Design review of a minibinder against Asanoa pyridoxamine 5'-phosphate oxidase

The target was pyridoxamine 5'-phosphate oxidase from Asanoa, or possibly one domain of it.

Target sequence: MAQSTVLVALVRTLASGHLPGMVQVARRATARGGPGPFPVRHALDRAGSPLLLAAVGDPVDKALTSCDDYDVATVLSITAPDGGQLWISGWSTRLREPLLRGAVLDFAAHNPLPDLLDVGHGHTLHRMDVAEVRFEHPDGLMIEIDPDDYAAG

The site lay along the target's first helix, from Thr5 to Leu14, and the loop after it. Around these were strands bearing Leu44, Phe135, Leu141 and Ile143, a loop with Pro81 and Asp82, and a helix with His110.

The binder was a 64-residue, three-helix miniprotein that initially could not be placed on the target with confidence.

Starting sequence: SAEELERELEEIQKELLELAGGSERAALEKIFPSMLEALRELEDIKEKEEFVQFMRPFLDNARQ

A model of the two together, with the target as the first chain:
Amino acid sequence: MAQSTVLVALVRTLASGHLPGMVQVARRATARGGPGPFPVRHALDRAGSPLLLAAVGDPVDKALTSCDDYDVATVLSITAPDGGQLWISGWSTRLREPLLRGAVLDFAAHNPLPDLLDVGHGHTLHRMDVAEVRFEHPDGLMIEIDPDDYAAG
Amino acid sequence: SAEELERELEEIQKELLELAGGSERAALEKIFPSMLEALRELEDIKEKEEFVQFMRPFLDNARQ
């Protein structure tokens, strides 16, 4: 049984899309500019998986769009207001129909950006499968949150 | 007002600590004061409002 915790709720609130996010990818096969970090607009789906919004052709879109069938190893980082750092690591996949419409609605529920109207044309949407969640407090305290607990939260 | 927002956040954090168990409580006892201090350092009332707005749904969900 996954424990619902106040820490999981906090971390999902920080990752909900109202704070600026930065994305790095581990792969060297990006088209330009290397693996990041890049600013990215973001939100969460219903399970807490990050949704990443990118303009087609932007460095972040090129970094997140694998040229093959493989997922892209991705780290989303968010700076909390106190300077603490949230790190969500996992694999990102560009979303396509039939999953795309639902994810756009999930994104809009957290972060209703006008560019969501252009997803599928001038913008792409990507979803991260979460493998690791870490929060580092400004005083150096490191908290690891079980990805199953994060997802259940 | 700035003082009202700061008081609201402090009350939200206090209630969340009472709901927290075991080891997560100890971590939150470090995290929440630094977040409250960061809120107090914000000069823009709109940024303070956004900070508190992030925390309200969190408390509401935890109470359920």
């Amino acid at each position: 049984m996954a424990q619902s915790t106040v820490l999981v709720a906090l971390v999902r609130t920080l990752a909900s899309g109202h704070l600026p996010g930065m994305v790095q990818v581990a792969r060297r096969a990006t088209a330009r500019g290397g693996p990041g970090p890049f600013p990215v607009r973001h939100a969460l789906d219903r399970a807490g998986s990050p949704l990443l919004l990118a303009a087609v052709g932007d460095p972040v879109d090129k970094a997140l769009t694998s040229c093959d069938d493989y997922d892209v190893a991705t780290v989303l980082s968010i700076t909390a207001p106190d300077g603490g750092q949230l790190w969500i690591s996992g694999w990102s996949t560009r979303l396509r129909e039939p999953l795309l419409r639902g994810a756009v609605l999930d994104f809009a529920a957290h972060n209703p950006l006008p560019d969501l109207l252009d997803v599928g044309h001038g913008h792409t949407l990507h979803r991260m499968d979460v493998a690791e969640v870490r929060f580092e407090h400004p005083d150096g305290l490191m908290i690891e949150i079980d990805p199953d607990d994060y997802a259940a939260g | 007002s700035a003082e009202e927002l700061e008081r609201e956040l402090e009350e939200i954090q206090k209630e969340l600590l009472e709901l927290a168990g075991g080891s997560e409580r100890a971590a939150l006892e470090k995290i929440f004061p630094s977040m409250l201090e960061a809120l107090r350092e914000l000069e823009d009332i709109k940024e303070k409002e956004e900070f508190v707005q992030f925390m309200r749904p969190f408390l509401d969900n935890a109470r359920q």

Nothing was measured: the structures were modelled, and every effect on binding was a computational judgement of the predicted interface. Each variant was made from, and compared with, the best design so far, called the template.

Leu16Phe in the binder's first helix and Glu24Phe in its second were together predicted to weaken binding. Both added aromatic bulk, and one removed a charge. Neither template nor variant had a reliable placement, so no contact could explain the result, and the pair was dropped.

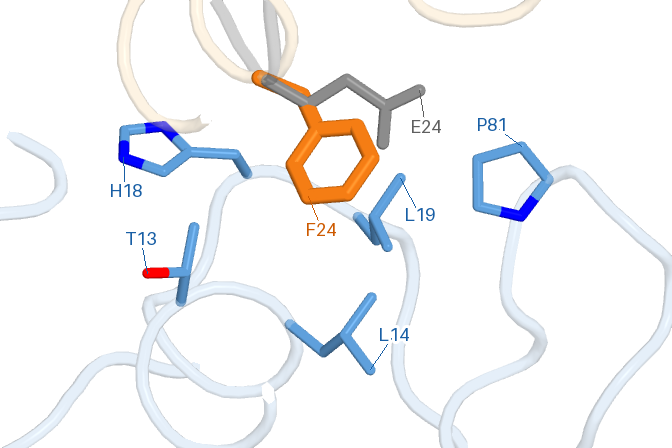
Glu24Phe near target Thr13, Leu14, His18, Leu19 and Pro81, with the old binder laid onto the new pose, the old side chain gray, the new one orange and target residues blue. In every panel, a dashed line is a polar contact in that particular model; a bond that most other predictions lack is treated as absent in the text.

With Phe51Leu and Phe54Thr, both in the third helix, predicted affinity fell. Two aromatic rings gave way to smaller side chains, which may have cost useful nonpolar surface, but the binding mode remained uncertain. Both phenylalanines stayed.

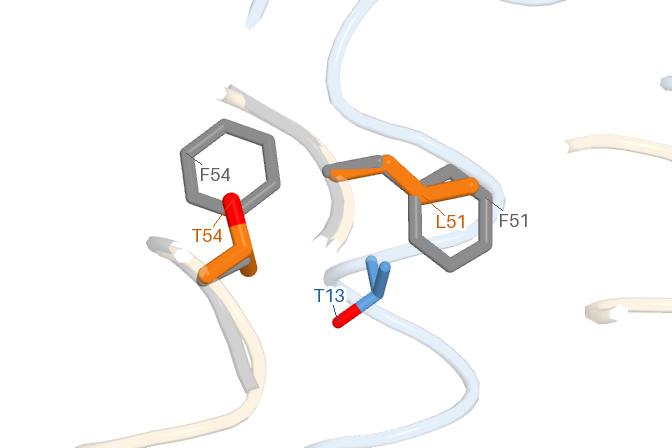
Phe54Thr and Phe51Leu with target Thr13, the old binder overlaid on the new pose.

Phe51Ile on its own was expected to give a weaker binder. Again there were no trustworthy contacts to read. Neither aliphatic replacement at this position had helped, hinting that the ring mattered, and the template was unchanged.

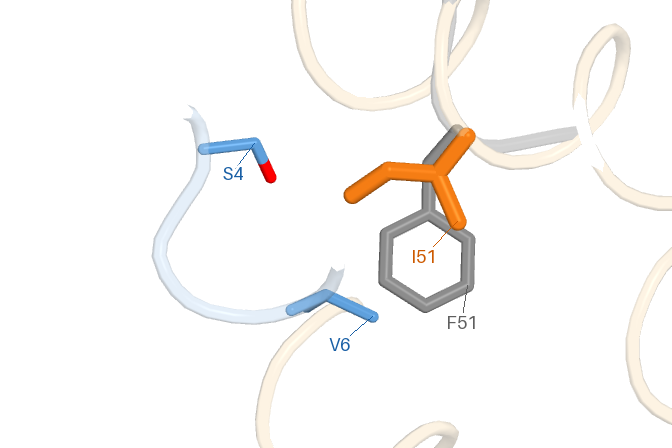
Phe51Ile near target Ser4 and Val6, the old binder overlaid on the new pose.

Glu24Lys with Ala27Leu, about a turn apart in the second helix, was predicted to be damaging. One change reversed a charge and the other enlarged a small side chain. With the complex still poorly defined, neither could be singled out, and neither was kept.

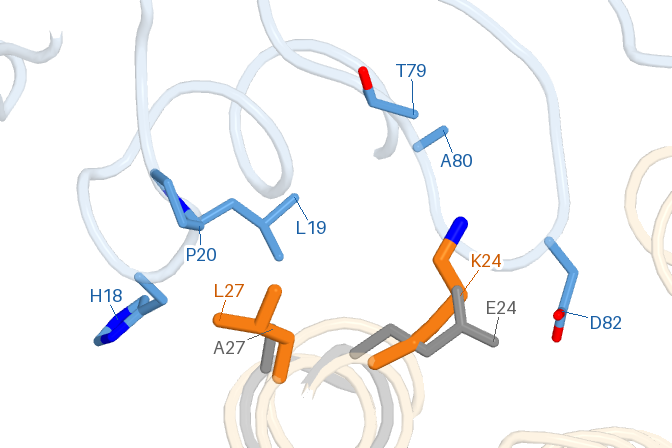
Glu24Lys and Ala27Leu near target His18, Leu19, Pro20, Thr79, Ala80 and Asp82, the old binder overlaid on the new pose.

Ala38Pro in the second helix and Phe54Leu in the third lowered predicted affinity. Proline lacks the backbone NH that a helix needs for hydrogen bonding, so distortion was a plausible cause, though the lost ring could also have contributed. No dependable placement emerged, and the pair was discarded.

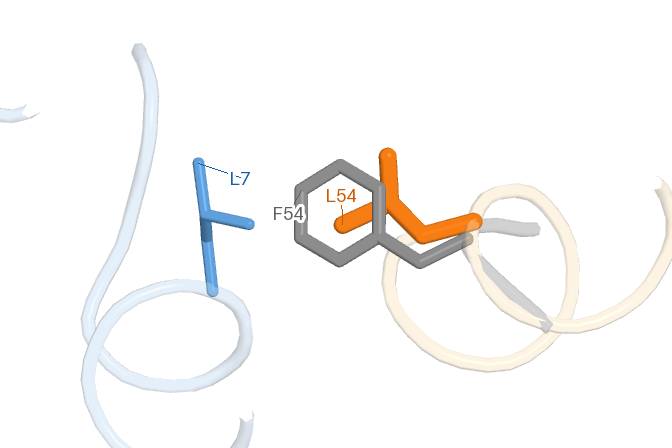
Phe54Leu near target Leu7, the old binder overlaid on the new pose.

Glu50Gln and Phe58Glu, both in the third helix, were predicted to strengthen binding greatly. The binder now had a well-defined position, with Gln50 against target His18 and Glu58 touching Ala9 and forming a salt bridge with Arg12. A carboxylate plausibly suited that arginine better than a phenyl ring, and removing the ring may have favored a single orientation. The two contributions could not be separated. This variant became the template.

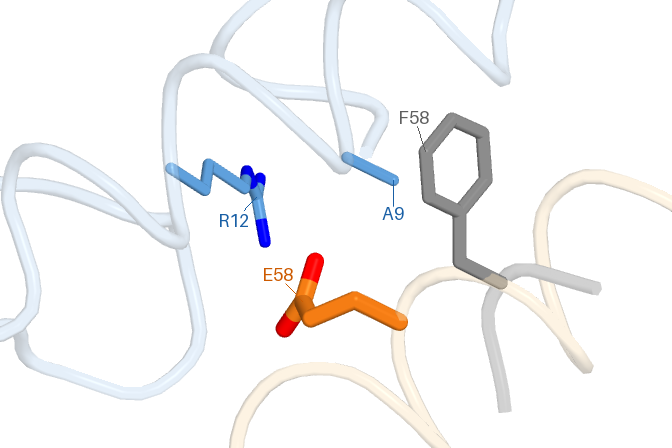
Phe58Glu with target Ala9 and Arg12, the old binder overlaid on the new pose.

Ala27Ile, in the second helix, was expected to make a far weaker binder. Ala27 had nestled against target Leu7 and Ile143, and with isoleucine there the model could no longer place the binder reliably. The likely reason was that this spot had room for a methyl group but not a branched side chain. Alanine was retained.

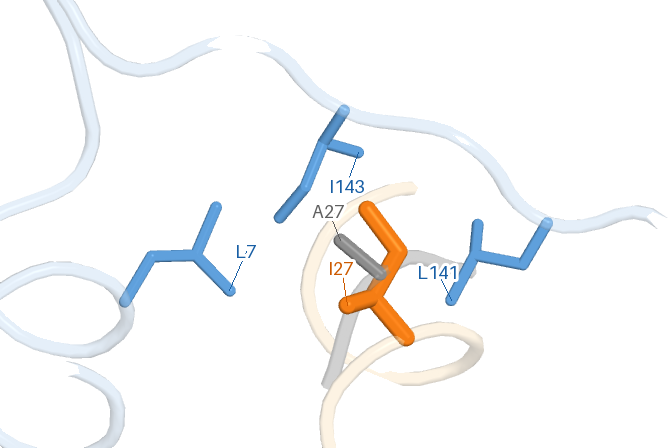
Ala27Ile with target Leu7, Leu141 and Ile143.

Combining Glu41Gln in the second helix with Leu59Phe in the third made predicted affinity fall sharply. In the template, Glu41 had rested on target Pro81 and Leu59 on Ala9, whereas the variant had no settled binding mode. A ring might have crowded the target's first helix, but the lost charge could not be ruled out. Both changes were rejected.

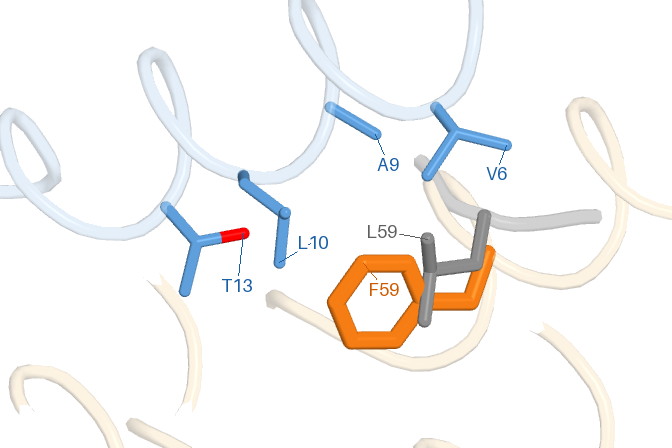
Leu59Phe with target Val6, Ala9, Leu10 and Thr13.

Phe54Arg with Glu58Ile, in the third helix, was predicted to be tolerated, leaving binding about the same. Phe54 had covered target Arg12, Thr13, Ser16, Leu44 and His110. Arginine kept the Thr13 contact and hydrogen-bonded to His18 and His110. Ile58 gave up the Arg12 salt bridge and lay against Val6 and Ala9. Elsewhere, binder Met55 moved from target Thr13 to Leu10, and Ala62 lost its hold on Thr5. The gains and losses apparently balanced, and the template stood.

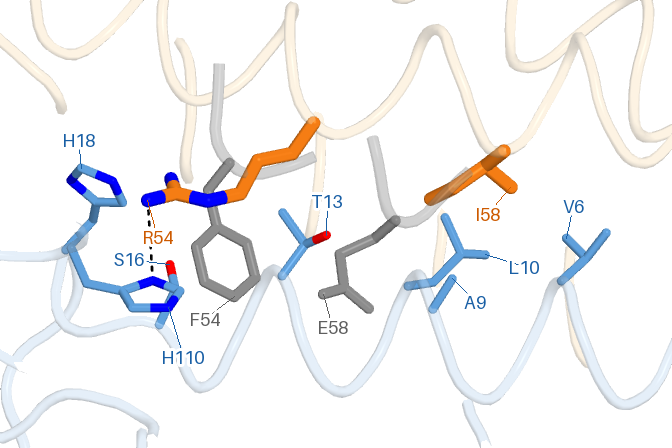
Phe54Arg and Glu58Ile with target Val6, Ala9, Leu10, Thr13, Ser16, His18 and His110.

Ser34Thr, in the middle of the second helix, was predicted to be advantageous. Serine had touched target Phe135 and hydrogen-bonded to Asp82, including through the backbone. Threonine lost the backbone bond but kept a hydrogen bond to Asp82 and now pressed against both residues. Binder Glu37 also reached target Asp82, and Leu42 reached His18. A hydroxyl with an added methyl seemed well matched to this boundary between polar and nonpolar surface, and the change joined the template.

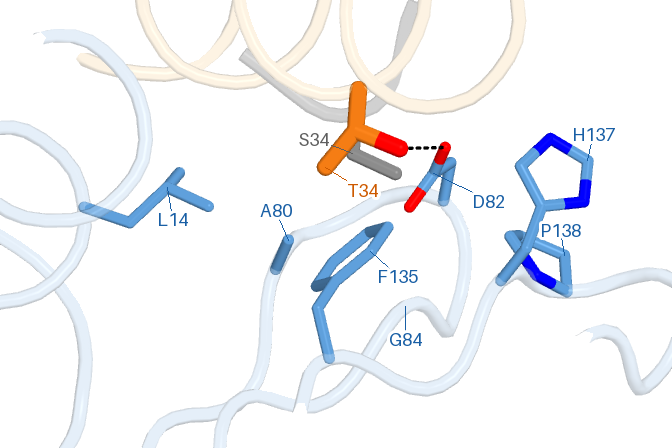
Ser34Thr with target Leu14, Ala80, Asp82, Gly84, Phe135, His137 and Pro138.

Ala62Val, near the end of the third helix, was predicted to weaken binding. Valine still touched target Thr5 and Val6, but the backbone hydrogen bond that alanine had made to Thr5 disappeared. So did the contacts of binder Ile31 with target Leu7 and of Glu37 with Pro81. The branched side chain, less suited to a helix, may have nudged the binder out of position. It was not kept.

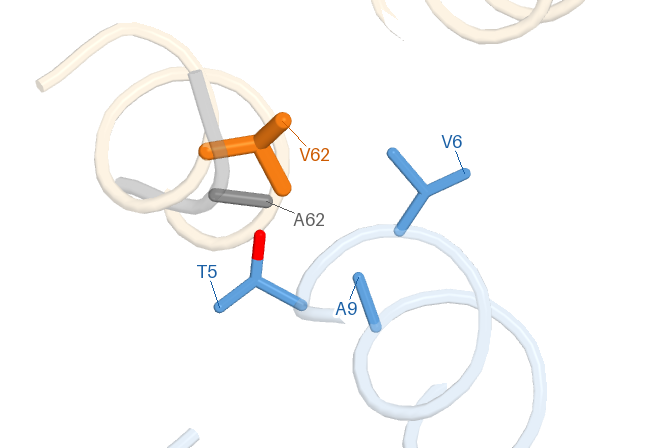
Ala62Val with target Thr5, Val6 and Ala9.

Ile31Leu in the second helix and Asn61Lys in the third were expected to yield a stronger binder. Ile31 had touched target Leu7, Leu10, Val11, Leu14 and Phe135, while leucine kept only Leu10 and Phe135. Asn61 had no consistent partner, and lysine brought a positive charge close to target Arg12. These contacts did not explain the gain. Both new residues favor helices more than the old ones, which may have helped, as might new contacts from binder Lys30 to target Asp139 and from Gln50 to His110, the latter including a hydrogen bond. Both changes were carried forward.

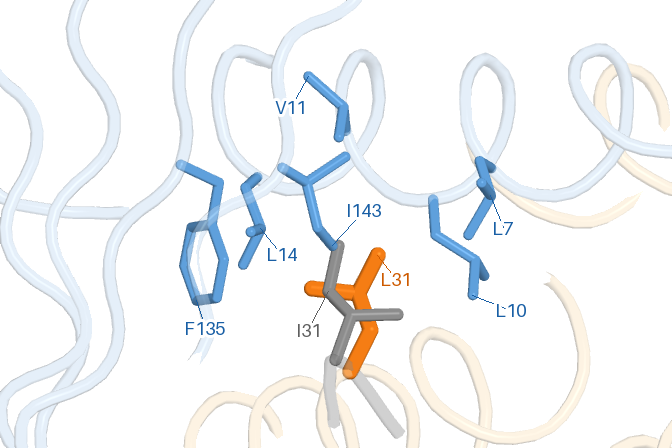
Ile31Leu with target Leu7, Leu10, Val11, Leu14, Phe135 and Ile143.

When Gln53Glu and Phe54Leu were made together in the third helix, predicted affinity fell. Gln53 had only grazed target His110, and glutamate made no lasting contact. Leu54 kept Thr13 and His110 but lost the ring's reach to Arg12, Ser16 and Leu44. Binder Gln50 and Glu58 found new hydrogen bonds, while Lys30, Met35 and Glu37 lost contacts. Reduced coverage at position 54 was a reasonable suspect, although it was not tested alone. The template was retained.

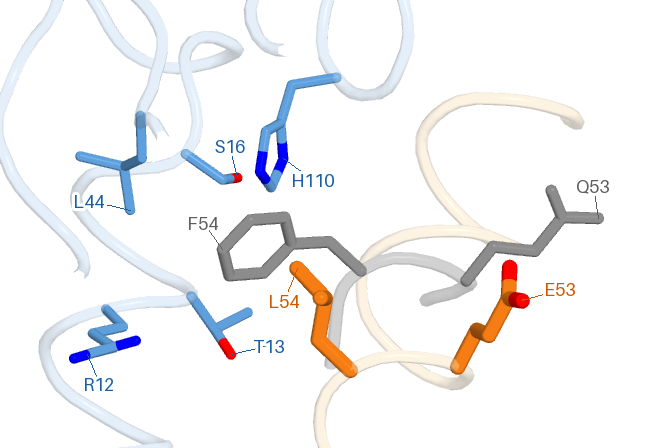
Phe54Leu and Gln53Glu with target Arg12, Thr13, Ser16, Leu44 and His110.

Leu28Ala and Glu37Ala, both in the second helix, were predicted to strengthen binding. Leu28 had leaned on target Val6 and Leu7, whereas alanine only brushed these and Leu10. Binder Leu16 now reached target Leu10, and Ala20 and Glu24 reached Val6, suggesting that less bulk let the target's helix settle closer. Glu37 had touched Pro81 and Asp82, placing like charges together, and alanine kept the Asp82 contact without that repulsion. Either effect could have outweighed the loss of a salt bridge between binder Lys30 and target Asp139. The pair entered the template.

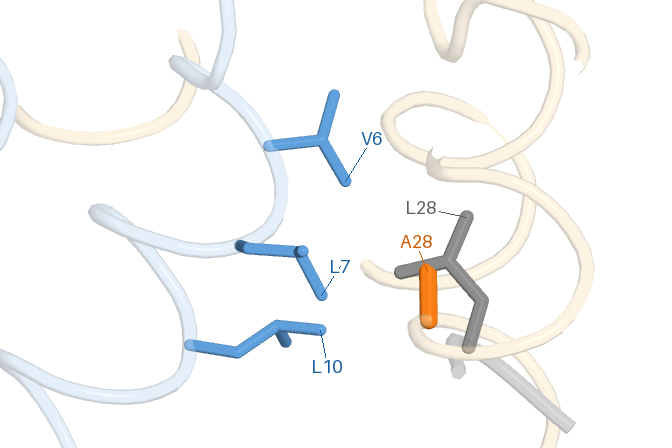
Leu28Ala with target Val6, Leu7 and Leu10.

Glu58Gln, in the third helix, left predicted affinity essentially unchanged. Glutamine kept the contact with target Ala9 but lost Arg12 and the salt bridge. Meanwhile binder Lys61 moved away from Arg12 and hydrogen-bonded to the backbone of target Ala152, perhaps compensating. As in the Ile58 variant, the salt bridge appeared dispensable, so the earlier large gain could not simply be credited to it. Glutamate stayed in the template.

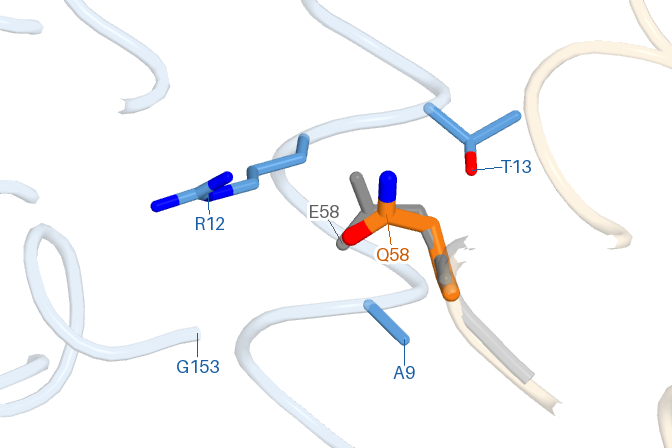
Glu58Gln with target Ala9, Arg12, Thr13 and Gly153.

Ala26Glu, in the second helix, was predicted to be tolerated, with no clear gain or loss. Neither side chain made a regular contact with the target, so the added charge probably faced solvent. The change was not adopted.

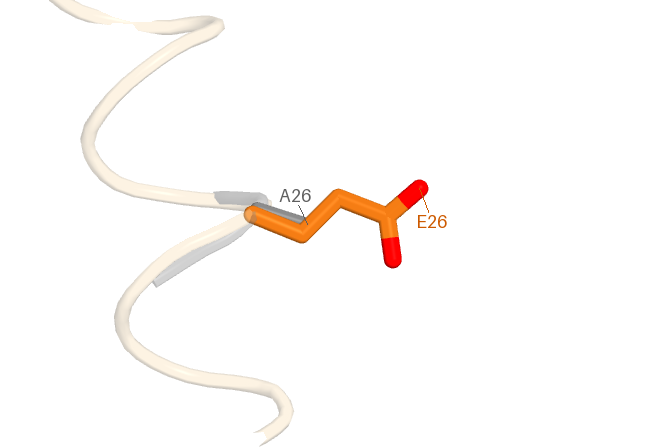
Ala26Glu, with no target residue close enough to be drawn.

The best design overall carried Leu28Ala, Ile31Leu, Ser34Thr, Glu37Ala, Glu50Gln, Phe58Glu and Asn61Lys. It had a confidently modelled interface and was expected to be a much stronger binder than the starting design.

Its sequence: SAEELERELEEIQKELLELAGGSERAAAEKLFPTMLAALRELEDIKEKEQFVQFMRPELDKARQ

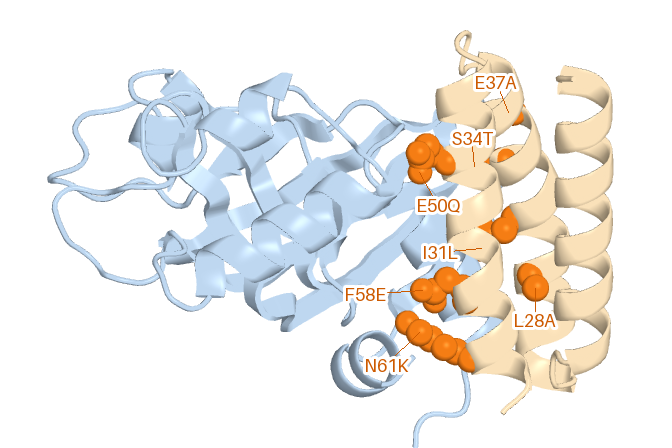
The whole final complex, with the target pale blue, the binder pale orange and the side chains that differ from the start as orange spheres.

The predictions favored a binder that surrounded the target's first helix with nonpolar side chains. Binder Leu16, Leu31, Phe32 and Met35 converged on target Leu10, with Leu31 also reaching Phe135, Leu141 and Ile143. Phe51 covered target Thr13 and His18, and Phe54 spanned the surface from Arg12 to His110. Both rings were worth keeping, although a hydrogen-bonding arginine at 54 was tolerated alongside Ile58. Small residues were preferred near target Val6 and Leu7, most clearly alanine at binder position 27, and probably at 28.

At the polar edges, the predictions favored threonine at binder position 34 to meet both Asp82 and Phe135 of the target, and probably a small neutral residue at 37. Binder Glu47 and Gln50 met target His18 and His110, respectively. Position 58 accepted glutamate or glutamine in place of the original phenylalanine, and did not need a charge. The clearest things to avoid were branched bulk at 27 or 62 and isoleucine at 51. On the weaker evidence of paired changes, the predictions also argued against leucine or threonine at 54, a ring at 59, proline at 38 and an acid facing target Asp82.